# Side-chain changes in a minibinder against bacterial transaldolase

The target was a bacterial transaldolase.

Target sequence: MKFFIDTANLEQIREAQDLGILDGVTTNPSLMAKEGISGAEAIKQHYKTICEIVDGDISAEVLSTTYEEMIKEGEELAAIHPNIVVKIPMIKDGVKALKYFF

Starting binder sequence: SLKDRIFDGLLDAVDANDPERVFLLLVRLAANFPPKRRKLEFELEAIVDDGGIETYEYLISSEDEDEPAKLTARDPNGNFVPVPDEEYERAR

Predicted starting complex, target first:
Amino acid sequence: MKFFIDTANLEQIREAQDLGILDGVTTNPSLMAKEGISGAEAIKQHYKTICEIVDGDISAEVLSTTYEEMIKEGEELAAIHPNIVVKIPMIKDGVKALKYFF
Amino acid sequence: SLKDRIFDGLLDAVDANDPERVFLLLVRLAANFPPKRRKLEFELEAIVDDGGIETYEYLISSEDEDEPAKLTARDPNGNFVPVPDEEYERAR
Repeated sequence: MKFFIDTANLEQIREAQDLGILDGVTTNPSLMAKEGISGAEAIKQHYKTICEIVDGDISAEVLSTTYEEMIKEGEELAAIHPNIVVKIPMIKDGVKALKYFF
Repeated sequence: SLKDRIFDGLLDAVDANDPERVFLLLVRLAANFPPKRRKLEFELEAIVDDGGIETYEYLISSEDEDEPAKLTARDPNGNFVPVPDEEYERAR
């Protein structure tokens, strides 16, 4: 069993990591906005900060809905840090993106 | 190829709103092919009988580039749990 926390709040993430039970983090731009984080560069930096705190997987969701945009976004997310796990929505173009990334 | 047919089947299953078939095809994919990426996550939203949305989340991962991948699914508590071995036997 792998335990993931679904948040962008760094205090919550640090607390979970300190408990030694955290295998990963899932977050997204909506959760980041609740923490006051918006814009592409700030979001990218926030992912990097999470990757520095957590020794585990950081799930980063692709928000684009067309194949070409999804693969571009997914590659940009993957380039942030080796611990980033790209999360693809399995809509029609998402299946095509899955084939590309797989 | 088998891989291409699995992905074609995934397209059809998503279009048909058939999450059970998506699951079986993902298990078959993981059982037969190592992923290019060590880890890749997917999320499927399916329309259920009462008009609601049911969300399915999966992680495909590989510890070794020469070995078949493993599929894990997110349970109702938000934890990733390995797919039982019997599902792989059914999907082969």

All structures and binding changes described here came from a computational model of the interface, and none was measured.

## 1. F42I

Binder F42, on strand 1, lay against target M90 and L98. Relative to the starting design, F42I was predicted to benefit binding.

Isoleucine kept both partners, so a smaller, β-branched side chain may have suited the strand and this hydrophobic patch better than a ring. This variant became the parent, the design on which further changes were made.

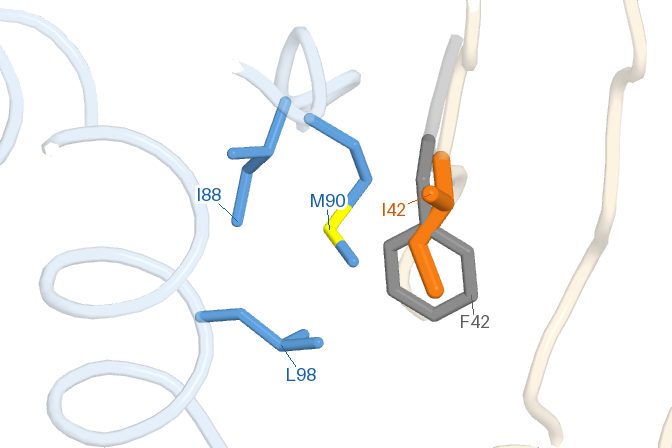
F42I beside target I88, M90 and L98, with the old side chain gray, the new one orange and target residues blue. These views use one predicted model apiece and draw its polar contacts as dashes; the text goes by what most predictions agree on, which may be fewer bonds.

## 2. V14F and P35M

Binder V14, on helix 1, touched target M90, I91 and V95, while loop residue P35 met target F102. A variant with V14F and P35M was expected to come out level with the parent, which was kept.

F14 traded V95 for target K92, M35 stayed on F102, and binder R37 gained a salt bridge to target E75. The larger side chains seemed mostly to redistribute existing packing.

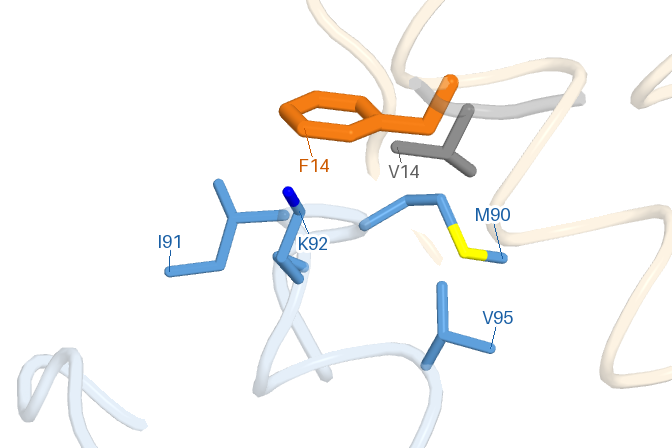
V14F with target M90, I91, K92 and V95.

## 3. R37E

R37E reversed the charge of a binder loop residue that rested on target F101. Predicted binding appeared unaffected, and the change was dropped.

Glutamate only grazed target A78 and F101, suggesting that the arginine's packing had contributed little.

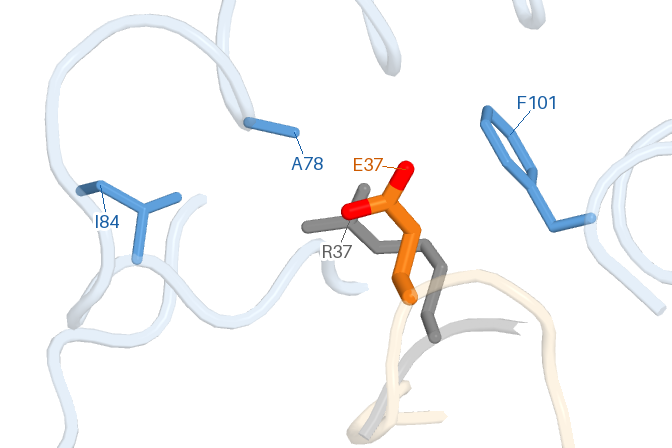
R37E near target A78, I84 and F101.

## 4. I42V and S61E

Binder I42 contacted target M90 and L98, whereas S61, on strand 2, had no stable partner on the target. Together, I42V and S61E favored binding in the model, and the variant became the parent.

Valine preserved both hydrophobic contacts. Binder E61 formed a salt bridge with target K2, despite lying near the negative target D57. Binder R37 and E41 gained salt bridges to target E75 and K87, respectively, and binder L59 reached K2, while I60 loosened from target F102. Better charge pairing plausibly helped, but neither change was tried alone.

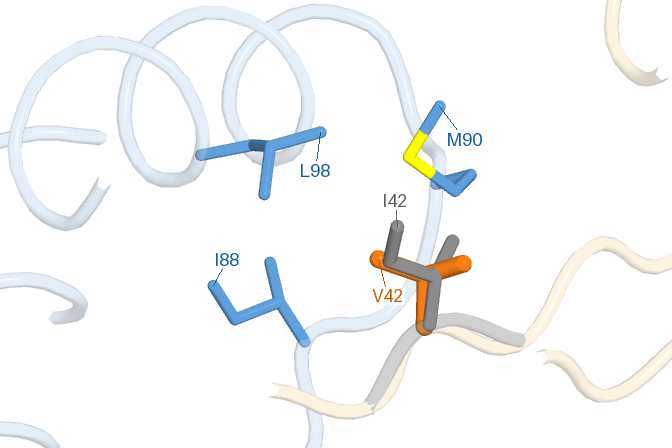
I42V with target I88, M90 and L98.

## 5. P35L and N79V

Binder P35 touched target F102, and N79, on strand 4, touched target M1 and F3. The combination of P35L and N79V was predicted to be neutral and was not kept.

Leucine still met F102, but valine retained only M1. Elsewhere, binder R37 and R74 gained hydrogen bonds to the target backbone, while the salt bridge to target E75 disappeared. Gains and losses may have cancelled.

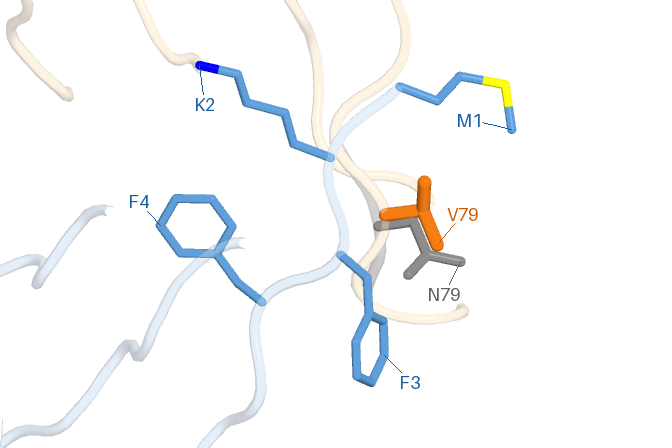
N79V beside target M1, K2, F3 and F4.

## 6. L10F and L11I

On binder helix 1, L10 skimmed target M90 and V95, and L11 lay against target K92 and V95. With L10F and L11I, the design was expected to match the parent, so both leucines stayed.

F10 packed more fully against M90 and V95, but I11 lost K92 and binder V14 lost target I91. Closer packing at one spot was perhaps paid for nearby.

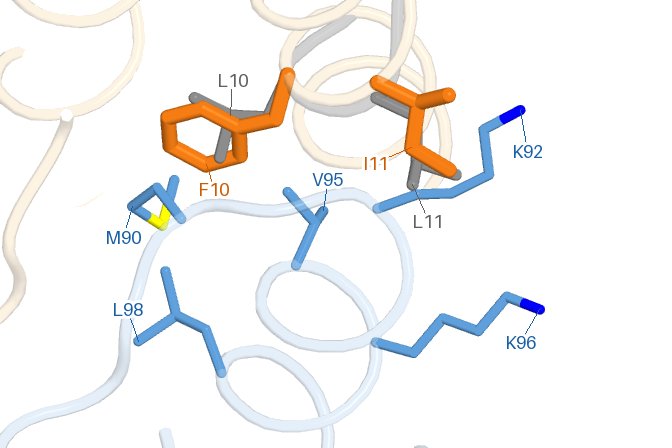
L10F and L11I with target M90, K92, V95, K96 and L98.

## 7. D4E and E41L

Binder D4, on helix 1, formed a salt bridge with target K99. Binder E41, on strand 1, hydrogen-bonded to target S59, formed a salt bridge with K87, and paired its backbone with V86 and I88. In the presence of D4E and E41L, modelled binding appeared unchanged, and neither was retained.

E4 hardly reached K99. L41 kept the backbone bonds and lay against target S59, V85 and K87, so nonpolar packing may have substituted for the lost polar interactions.

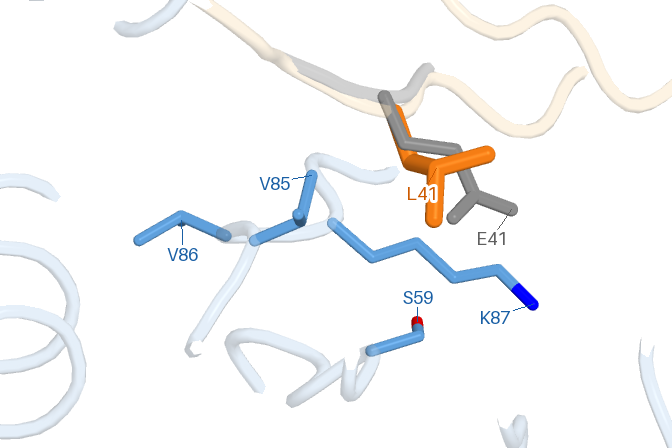
E41L with target S59, V85, V86 and K87.

## 8. N17D and E57T

Binder loop residue N17 had no lasting target contact, while E57, on strand 2, formed a salt bridge with target K87. N17D with E57T had a neutral influence on predicted binding, leaving the parent in place.

Neither new residue engaged the target consistently. The lost bridge seemed dispensable, possibly because binder E41 and E43 already paired with K87.

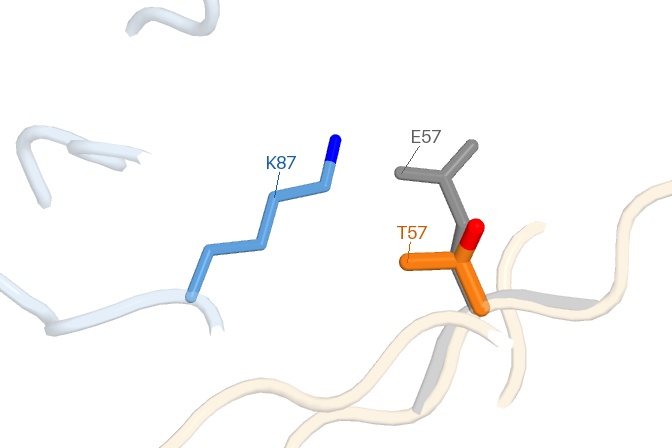
E57T and target K87.

## 9. K39H

Binder K39, on strand 1, touched target V85 and formed a salt bridge with target D57, but also sat near the positive target K2. K39H was computed to be neutral and was set aside.

Histidine kept only the V85 contact. Being mostly uncharged, it probably removed an attraction and a repulsion together.

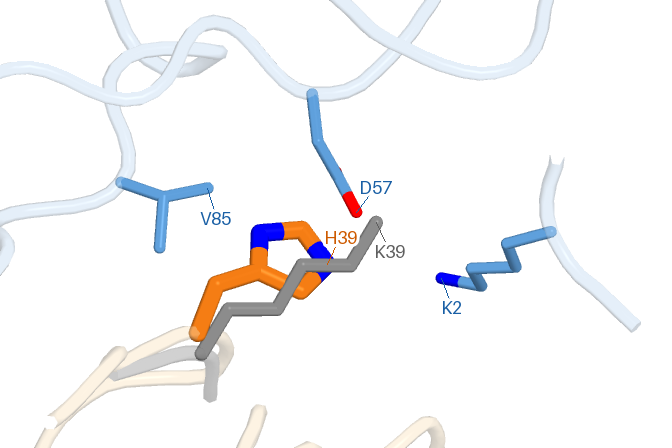
K39H near target K2, D57 and V85.

## 10. L10A

L10A shortened the binder helix 1 residue that lightly brushed target M90 and V95. The variant was expected to finish even with the parent and was not adopted.

Alanine made only a glancing contact with V95. There had apparently been little packing against the target to lose.

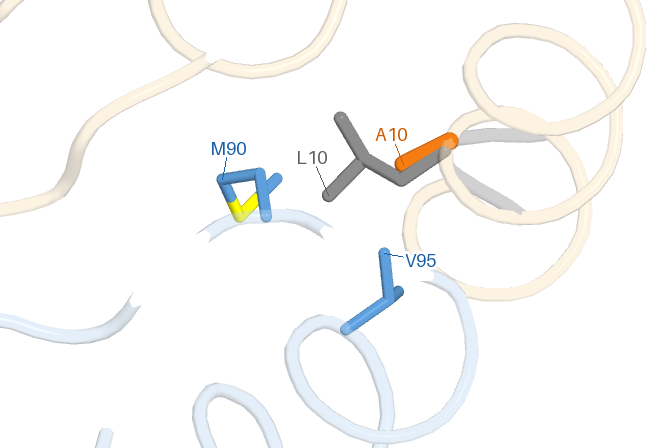
L10A with target M90 and V95.

## 11. L44F and E61D

Binder L44, on strand 1, rested on target M90, and binder E61 paired with target K2 close to target D57. With L44F and E61D, computed binding appeared unaffected, and the parent stood.

F44 still met M90. D61 kept the K2 salt bridge and was no longer close to D57. Each replacement seemed to do its predecessor's job.

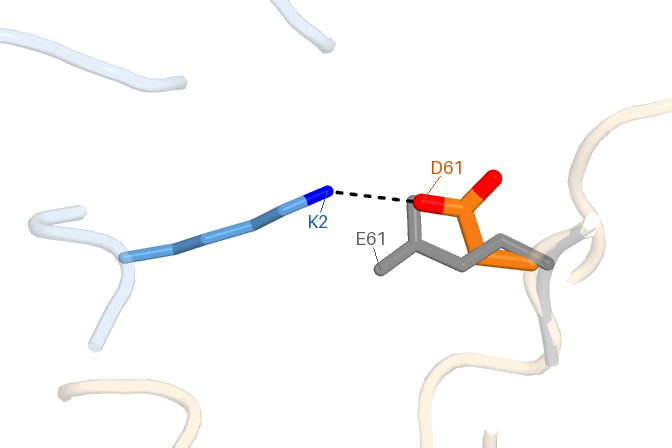
Binder E61D and target K2.

## 12. D4Y

D4Y put an aromatic ring in place of the binder aspartate paired with target K99. Its predicted influence on binding was neutral, and it was not carried forward.

Tyrosine lay against K99 without a salt bridge. Lysine offers a hydrocarbon stem as well as a charge, so packing may have compensated, or the bridge may have mattered little.

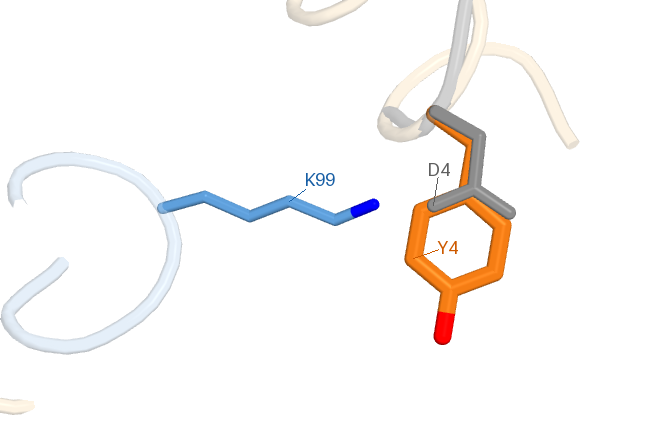
D4Y and target K99.

## 13. D4E

D4E, now made alone, lengthened the binder's acidic partner for target K99 by one carbon. It was predicted to be neutral relative to the parent, so D4 stayed.

Glutamate maintained the salt bridge. The similar results for aspartate, glutamate and tyrosine suggested a permissive position.

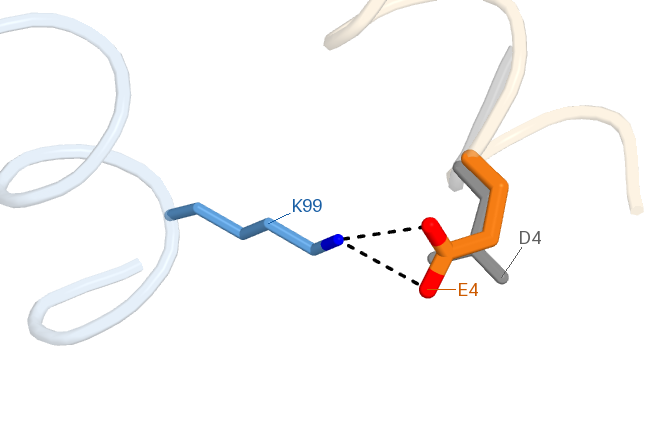
D4E and target K99.

## 14. L26V and E41P

Binder L26, on helix 2, only grazed target M90 and L98. Binder E41 engaged target S59 and K87 through its side chain, and V86 and I88 through its backbone. The variant with L26V and E41P was expected to fall behind the parent and was discarded.

V26 contacted M90. P41 touched target V85, V86 and K87, but lost the polar side-chain interactions and the backbone bond to V86. Proline has no amide hydrogen to donate, and the tolerated leucine had kept that bond. Broken strand pairing was therefore a likely cause, although L26V could not be excluded.

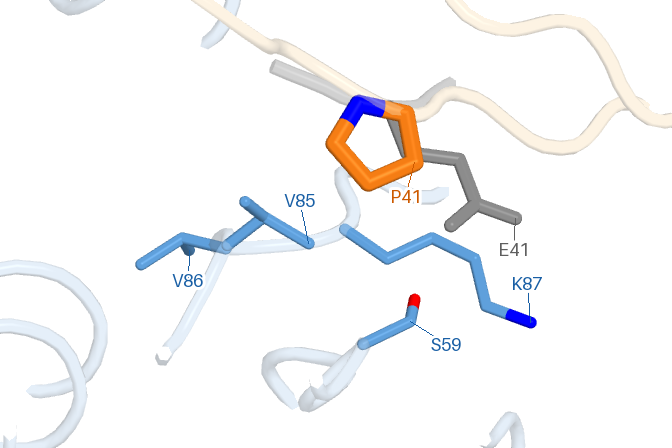
E41P with target S59, V85, V86 and K87.

## 15. I60E

Binder I60, on strand 2, made only marginal contact with target F102. In the presence of I60E, predicted binding appeared greatly diminished, and isoleucine was retained.

Glutamate formed a salt bridge with target K2 near the negative target D57. Binder K39 and Y58 gained contacts, but K36 lost its hydrogen bond to target Y100, and E41 its salt bridge to target K87. Binder E61 had tolerated the same charged neighbors, so repulsion alone seemed an insufficient explanation. More plausibly, isoleucine supported hydrophobic packing that a charge disrupted, shifting the interface.

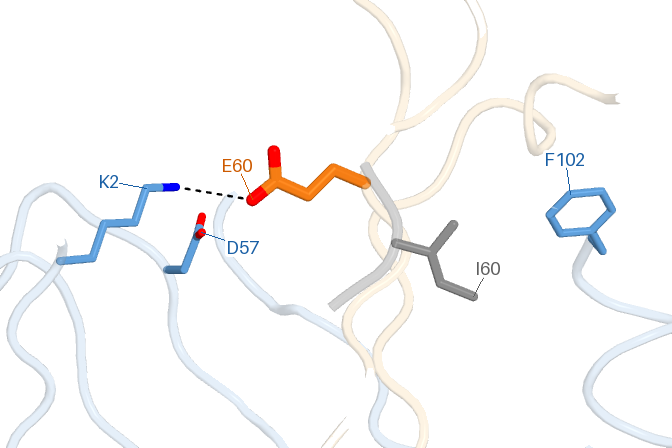
I60E near target K2, D57 and F102.

## 16. R37G and L44H

Binder R37 touched target F101 and formed a salt bridge with target E75, while L44 met target M90. R37G with L44H neither favored nor disfavored modelled binding, and the parent was kept.

Glycine lost both contacts, but neighboring binder R38 took over the E75 bridge, which may have cushioned the loss. H44 remained against M90.

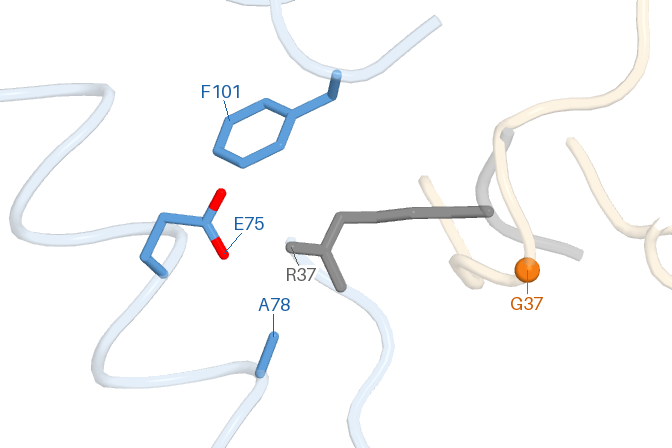
R37G with target E75, A78 and F101.

## 17. E57T and T72Y

Binder E57 paired with target K87, whereas T72, on strand 3, had no persistent target contact. E57T with T72Y was predicted to be beneficial, and this variant became the parent.

T57 gave up the salt bridge, and Y72 settled against target K2. Binder F80 also packed against K2, V81 met target M1, and N79 hydrogen-bonded to the backbone of target F4. E57T had been neutral alongside N17D, which pointed toward the added packing around K2, although T72Y was never tried alone.

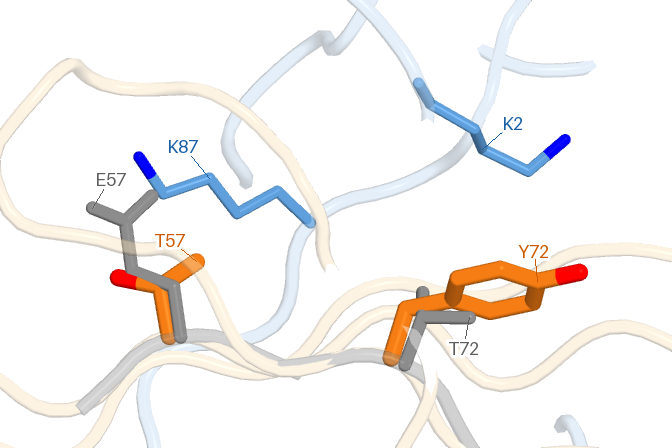
E57T and T72Y with target K2 and K87.

## 18. L10Y and E41Y

Binder L10 brushed target M90 and V95, and E41 held target S59 and K87 while pairing with the backbone of V86 and I88. With L10Y and E41Y, the design was expected to come out far behind the parent, and both changes were rejected.

Y10 packed against M90 and V95. Y41 kept the backbone bonds, touched target F4, D57, S59, V85 and K87, and hydrogen-bonded to D57, but lost the S59 hydrogen bond and K87 salt bridge. Binder F7 and L40 both lost target F102. Since leucine at 41 had been tolerated without those polar interactions, the bulk of one or both tyrosines may have displaced the binder.

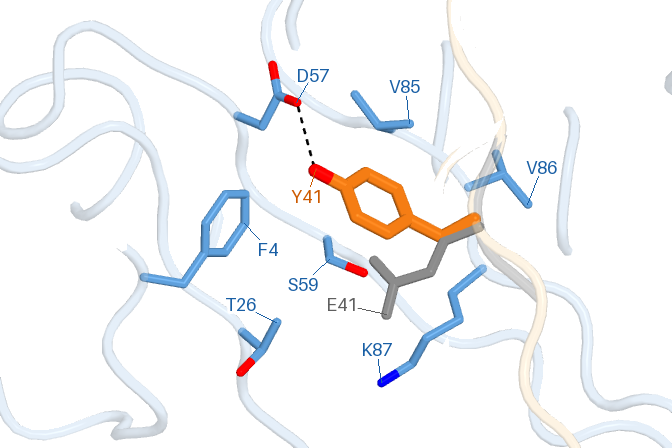
E41Y among target F4, T26, D57, S59, V85, V86 and K87.

## The final design and what the target favors

The best design was variant 17, which carried F42V, E57T, S61E and T72Y relative to the start. It was predicted to bind far better than the starting design, with a confidently modelled interface.

Final binder sequence: SLKDRIFDGLLDAVDANDPERVFLLLVRLAANFPPKRRKLEVELEAIVDDGGIETYTYLIESEDEDEPAKLYARDPNGNFVPVPDEEYERAR

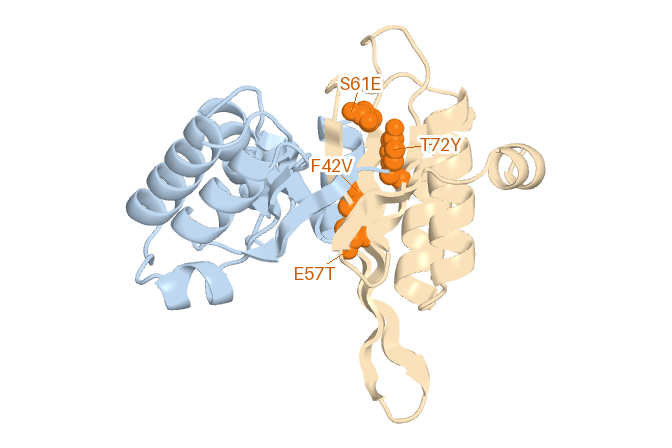
The final complex, with the target pale blue, the binder pale orange and side chains that differ from the start as orange spheres.

The predictions favored a binder whose strand 1 paired with the target backbone, from binder positions 41 and 43 to target V86, I88 and M90. Glutamates at both positions also engaged target K87, although leucine was tolerated at 41. At binder position 42, a compact β-branched hydrophobic residue suited target M90 and L98.

Hydrophobic packing flanked this strand, with binder F7, L11 and V14 covering the target surface around M90, V95 and L98, and binder L29, F33 and L40 gathering around target F102. Near target K2, the favored designs had an acidic residue at binder position 61 and tyrosine at 72, alongside the backbone pairing of binder F80. Binder positions 4, 35, 37, 39 and 44 accepted the substitutions tried without predicted gain.

The predictions argued against replacing hydrophobic binder I60 with an acid and, less certainly because the changes came in pairs, against proline or tyrosine at 41. New contacts were not enough to improve predicted binding when strand pairing or existing packing was disturbed.